A surface that mixes positive charge with greasy patches poses a chemical problem: a binder must cover the hydrocarbon without stranding charged groups away from water. The target here, a plasmid stabilization protein from Flavobacterium, offers such a surface, with lysines among aliphatic and aromatic side chains on its helices and an adjoining strand. The binder is a nanobody, whose binding loops are CDR1, CDR2 and CDR3. Every structure here is predicted, and every outcome is computed from those structures rather than measured.

Target sequence: MRKAVITDRAKRNIAETLAYLEGNWNKKVQVKFATKLYENIKRITKNPDLFPISSHNKKVRKCVRSKQSSFFYTFSNEKVIILALFDTRQDPNKIKNIK

Starting nanobody: QVQLVESGGGLVQAGDSLRLACAASGILSYFITVGWFRQAPGKEREYIARIEILEGTTYYADSVKGRYTISRDNAKNTAYLQMNSLKPEDTANYYCAATWGVGDAVEESDYDYWGQGTQVTVSS

Numbering is sequential along each chain, not by an antibody scheme. All swaps are in the binder, and each trial is made from, and compared with, the best design so far.

Q: What happens in trial 1, with W100D and V102W in CDR3?

A: The variant scores below the start and cannot be placed reliably on the target. Binder Trp100 originally lies against target Ile6, Lys11 and Ile14, while binder Val102 makes a backbone hydrogen bond with target Ala4. A charge among hydrocarbon groups or a bulky ring beside the strand could each be responsible.

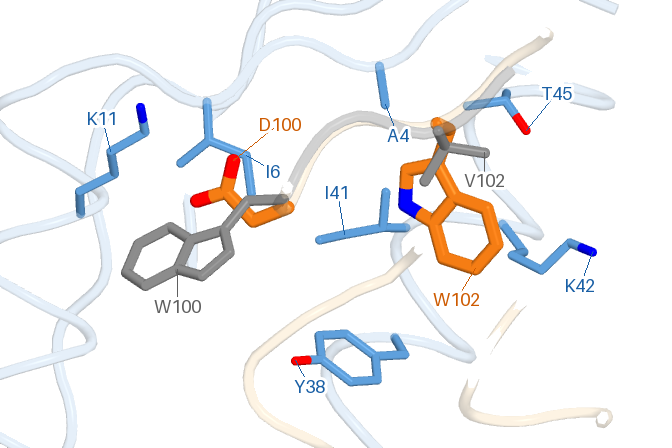
W100D and V102W laid onto the earlier pose near target Ala4, Ile6, Lys11 and Ile41, with old side chains gray, new ones orange and target residues blue. The close-ups each come from a single predicted structure, whose polar contacts are dashed; the description keeps to bonds found in a majority of the models.

Q: How do F31Y and I32D in CDR1 fare in trial 2?

A: This is a poorer predicted binder, with an uncertain pose. In the start, binder Ile32 rests on target Tyr38, which binder Phe31 only grazes. Aspartate may be costly to bury by that ring, but the swaps cannot be judged separately.

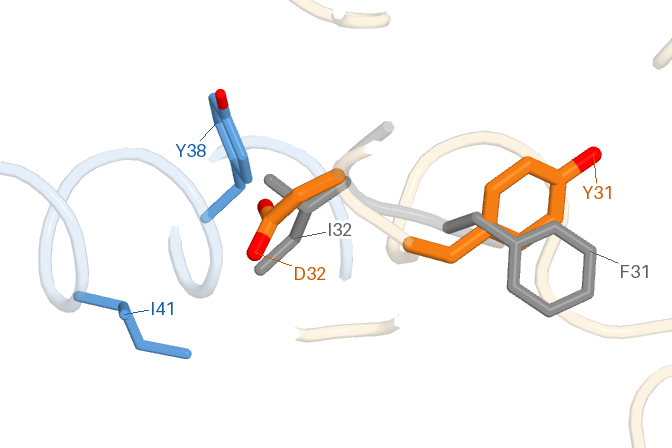
I32D and F31Y with target Tyr38 and Ile41.

Q: Trial 3 pairs L28F in CDR1 with D104T in CDR3. What follows?

A: The score is about level, and neither swap is kept. Binder Phe28 meets target Ala15 as leucine does, and position 104 merely brushes target Lys3 either way. Binder Val102 gains contact with target Ile41, to no evident benefit.

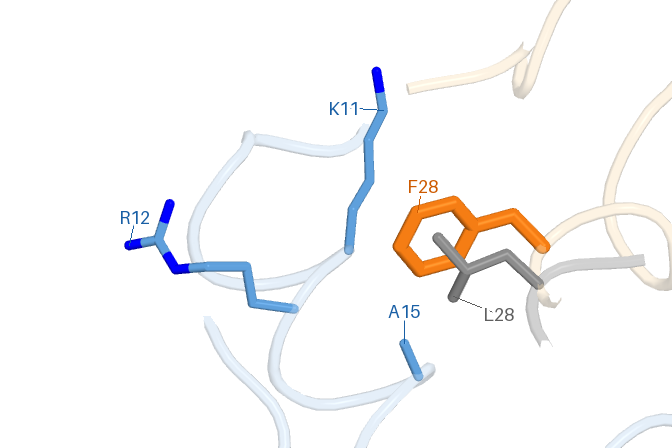
L28F with target Lys11, Arg12 and Ala15.

Q: What does E55Y in CDR2 do in trial 4?

A: The modelled interaction is essentially unchanged, so the start stays. Binder Glu55's salt bridge to target Lys42 gives way to a tyrosine that leans on target Tyr38 and hydrogen-bonds to target Glu39. One set of contacts seems to compensate for the other.

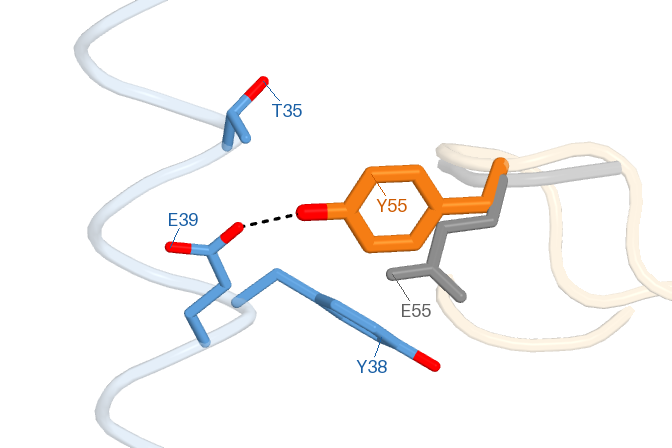
E55Y with target Thr35, Tyr38 and Glu39, the old binder laid onto the new pose.

Q: Trial 5 makes the CDR3 swap A105L. How does it compare?

A: It scores far above the start and becomes the best design so far. Binder Ala105 has no lasting contact, whereas leucine reaches target Lys3, probably using the hydrocarbon stalk beneath the lysine's charge. Binder Asp110 also settles against that lysine, binder Tyr113 meets target Lys11, and binder Glu55 hydrogen-bonds to target Tyr38. This lone swap earns the credit, though part of its effect may be indirect.

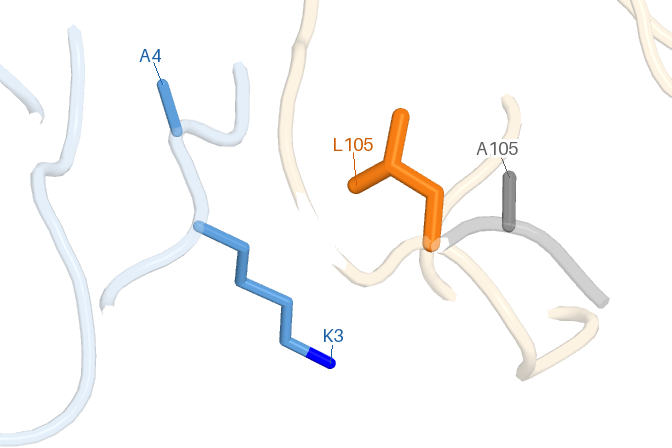
A105L with target Lys3 and Ala4.

Q: What comes of Y113Q, at the end of CDR3, in trial 6?

A: The modelled interaction gets weaker, and tyrosine stays. Glutamine loses the ring's contact with target Lys11. Binder Tyr30 also parts from target Ala34, and binder Trp100 from target Leu37, suggesting that the ring helps seat both loops. A salt bridge gained between binder Asp112 and target Lys11 does not make up the loss.

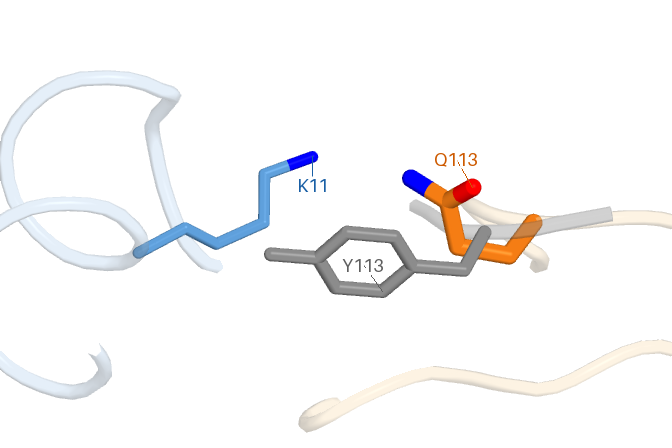
Y113Q with target Lys11.

Q: How does trial 7, with G103Y and D112W in CDR3, turn out?

A: The pair is computed to be highly unfavorable, and no dependable pose emerges. Before the swaps, binder Gly103 skims target Met1, Arg2 and Lys3, and binder Asp112 lies against target Lys11. A ring may not fit where glycine sits, and tryptophan removes a charge that complements lysine.

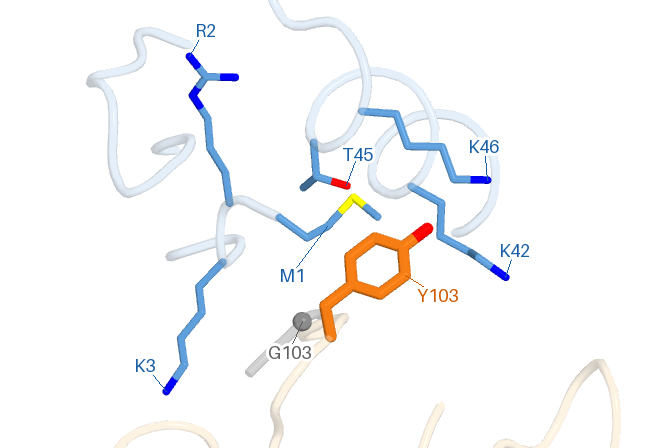
G103Y with target Met1, Arg2, Lys3 and Thr45.

Q: Trial 8 puts G103T and D112A at the same positions. What is the result?

A: It scores far below the best design so far, again without a trustworthy pose. Smaller replacements fail too, so the bulk of aromatic rings cannot be the whole explanation. The loop may need glycine's flexibility, aspartate's charge, or both.

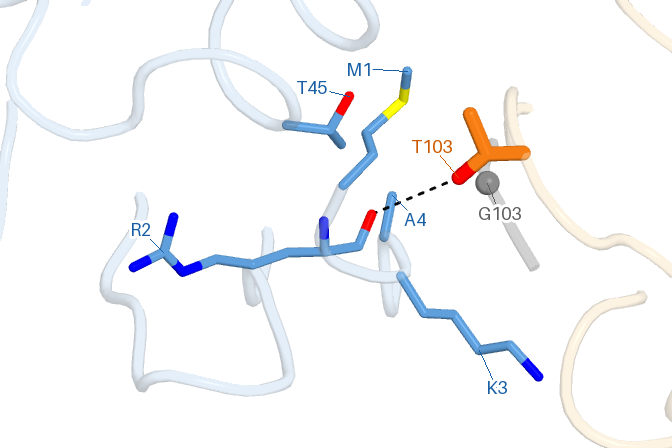
G103T with target Met1, Arg2, Lys3 and Ala4.

Q: What do W100L and G101L in CDR3 bring in trial 9?

A: They give a poorer predicted binder, which docks differently. Binder Leu100 touches target Lys11, Ile14 and Leu18 but loses tryptophan's reach to Ile6 and Leu37. Binder Leu101 meets target Leu37, Tyr38 and Ile41, whereas glycine sits lightly by Ala4 and Ile6. The new greasy contacts apparently cannot replace the original fit.

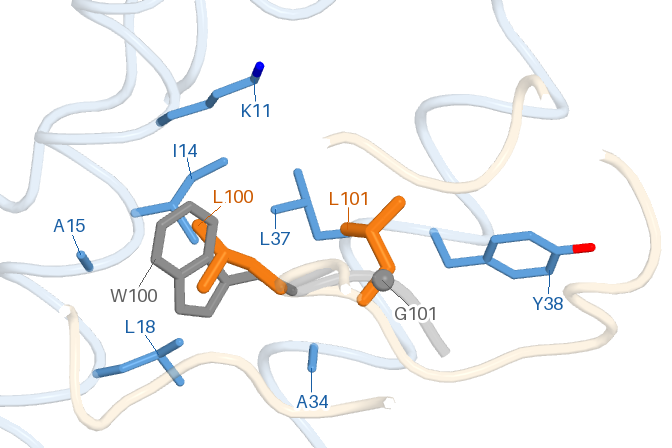
W100L and G101L with target Lys11, Ile14, Leu18, Leu37 and Tyr38, the old binder laid onto the new pose.

Q: In trial 10, CDR1 receives I27N and Y30E. How does it score?

A: Below the best design so far. Binder Ile27 normally touches target Leu18, while binder Tyr30 covers target Leu18, Gln30, Val31 and Ala34 and hydrogen-bonds to target Lys27 and Gln30. Neither replacement keeps a steady contact, plausibly because polar groups prefer water to this largely hydrophobic patch. Binder Glu55 also ends up near the like charge of target Glu39.

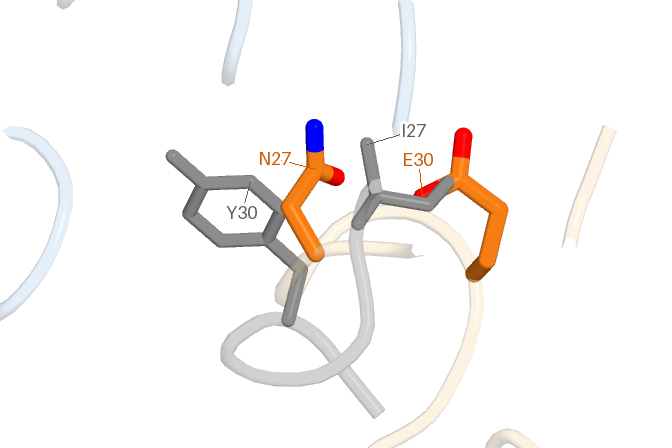
Y30E and I27N, the old binder laid onto the new pose, with no target residue close enough to draw.

Q: What happens with I32L in CDR1 and G103E in CDR3 in trial 11?

A: The modelled interaction gets much weaker, and the pose is unreliable. Leucine changes the shape that faces target Tyr38, and glutamate might seem to suit target Arg2 and Lys3. Yet every replacement of binder Gly103 accompanies a large drop, which points to a need for glycine, although none is tested alone.

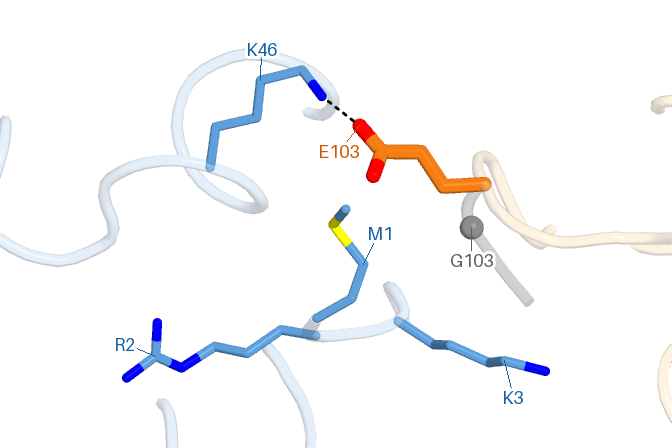
G103E with target Met1, Arg2, Lys3 and Lys46.

Q: Trial 12 combines G101A and D104Y in CDR3. What is the outcome?

A: The combination is computed to be unfavorable. Binder Ala101 presses on target Ala4, while binder Tyr104 only skims target Arg2 and Lys3. Binder Trp100 loses target Leu37, and binder Tyr113 loses target Lys11. Even a methyl group at 101 may displace the loop, though the tyrosine could share the blame.

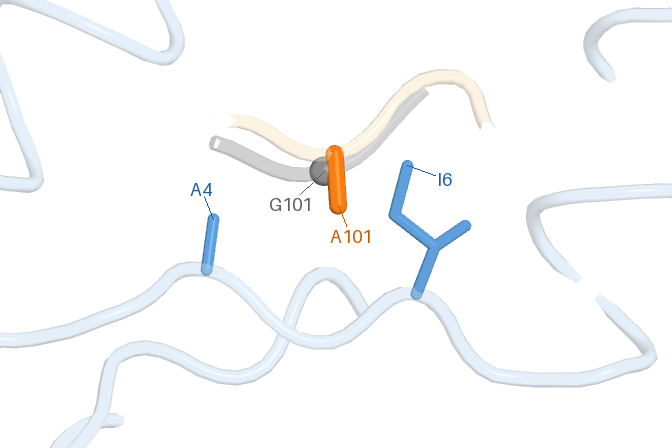
G101A with target Ala4 and Ile6.

Q: How do I32S in CDR1 and V102I in CDR3 compare in trial 13?

A: They make a better predicted binder, and both are carried forward. Binder Ser32 has only slight contact with target Tyr38, while binder Ile102 reaches that ring in place of target Thr45. It keeps target Ile41, Lys42 and the backbone bond to Ala4. Binder Trp100 gains target Ala15, and binder Asp110 gains target Val5. A smaller residue at 32 may let CDR3 settle closer, but neither swap is isolated.

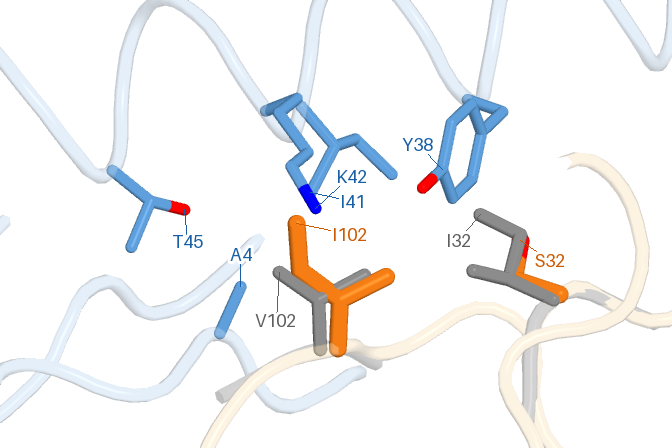
V102I and I32S with target Ala4, Tyr38, Ile41, Lys42 and Thr45.

Q: What follows from Y30E in CDR1 and G101S in CDR3 in trial 14?

A: The variant scores far below the best design so far. Binder Glu30 hydrogen-bonds to target Gln30 but gives up target Val31, and binder Ser101 hydrogen-bonds to the backbone of target Ala4. Meanwhile binder Trp100 loses target Ile6 and Leu37. The new hydrogen bonds seem poor payment for disturbed hydrophobic packing.

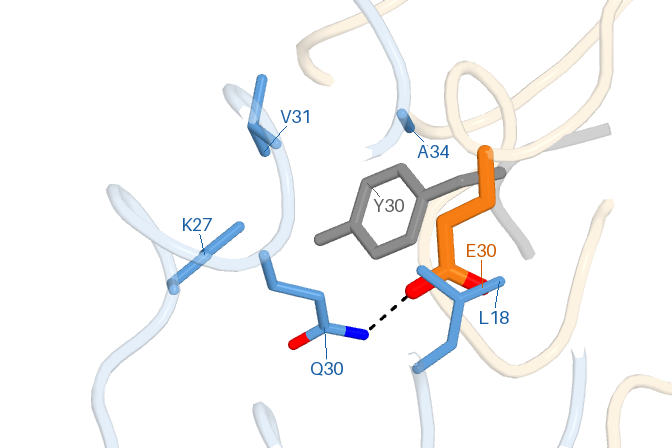
Y30E with target Leu18, Lys27, Gln30, Val31 and Ala34.

Q: Trial 15 makes Y30L in CDR1 and I102V in CDR3. How does it fare?

A: The modelled interaction gets stronger, making this the best design so far. Binder Leu30 covers the same patch as tyrosine, around target Leu18 and Val31, and the restored binder Val102 keeps isoleucine's partners. These contacts do not explain the gain, but they show that neither the aromatic ring nor the longer side chain is required.

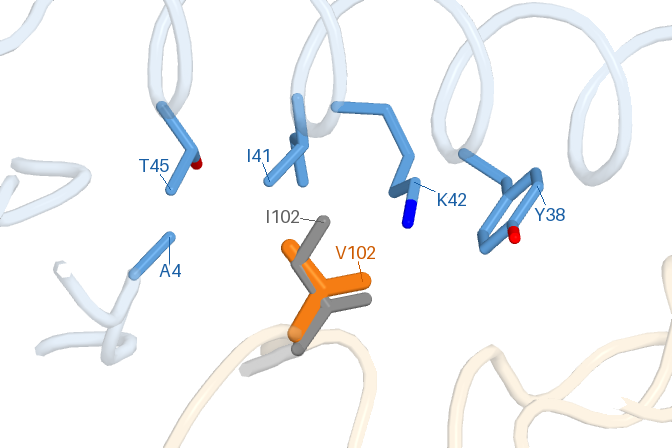
I102V with target Ala4, Tyr38, Ile41, Lys42 and Thr45.

Q: What do L30R and S32M in CDR1 do in trial 16?

A: They are computed to be unfavorable, and the binder shifts. Binder Arg30 leaves the hydrophobic patch for a salt bridge with target Glu22, and binder Met32 loses the contact that serine now makes with target Tyr38. Binder Ile27 gains contacts, but binder Trp100 loses target Lys11 and Ala15. The salt bridge apparently cannot offset the lost packing.

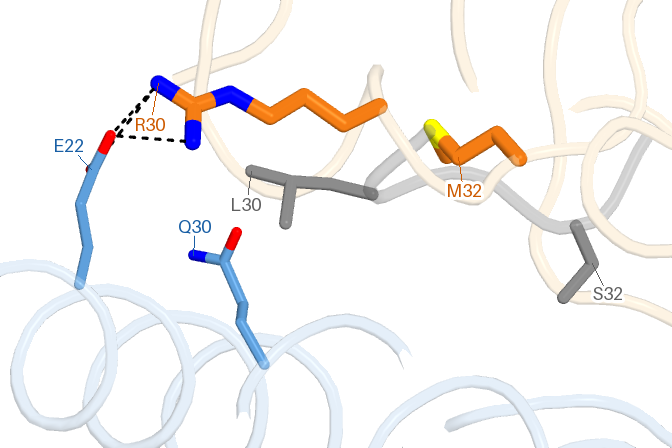
L30R and S32M with target Glu22 and Gln30, the old binder laid onto the new pose.

The best design overall comes from trial 15 and carries Y30L, I32S and A105L. It scores far above the start, and its interface is predicted with confidence.

Final nanobody: QVQLVESGGGLVQAGDSLRLACAASGILSLFSTVGWFRQAPGKEREYIARIEILEGTTYYADSVKGRYTISRDNAKNTAYLQMNSLKPEDTANYYCAATWGVGDLVEESDYDYWGQGTQVTVSS

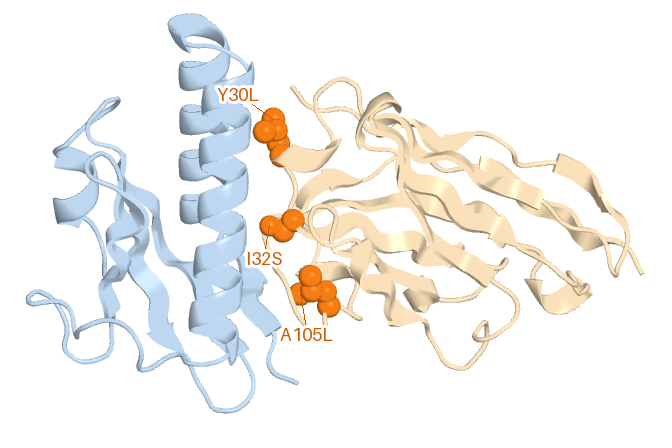
The whole final complex, with the target pale blue, the binder pale orange and side chains that differ from the start as orange spheres.

For this target, the predictions favor a hydrophobic center. Binder Trp100 spans target Ile6, Lys11, Ile14, Ala15, Leu18 and Leu37. Valine or isoleucine at binder position 102 covers target Tyr38, Ile41 and Lys42 while its backbone bonds to Ala4. Leucine suits binder position 30, by target Leu18 and Val31, and a small serine suits 32, by target Tyr38.

Around that center, the best-supported gain is binder Leu105 against target Lys3. Acidic binder residues complement the lysines: Glu107 and Asp110 pair with target Lys3, Asp112 with Lys11, and Glu52 with Lys42. Tyrosine is favored over glutamine at binder position 113, although it has no steady contact in the final model.

The predictions argue against charge at binder position 30, replacing Trp100, and adding side chains at Gly101 or Gly103, with the caution that all of these are tested in paired swaps. A new salt bridge or hydrogen bond is not favored when it comes at the cost of the central packing.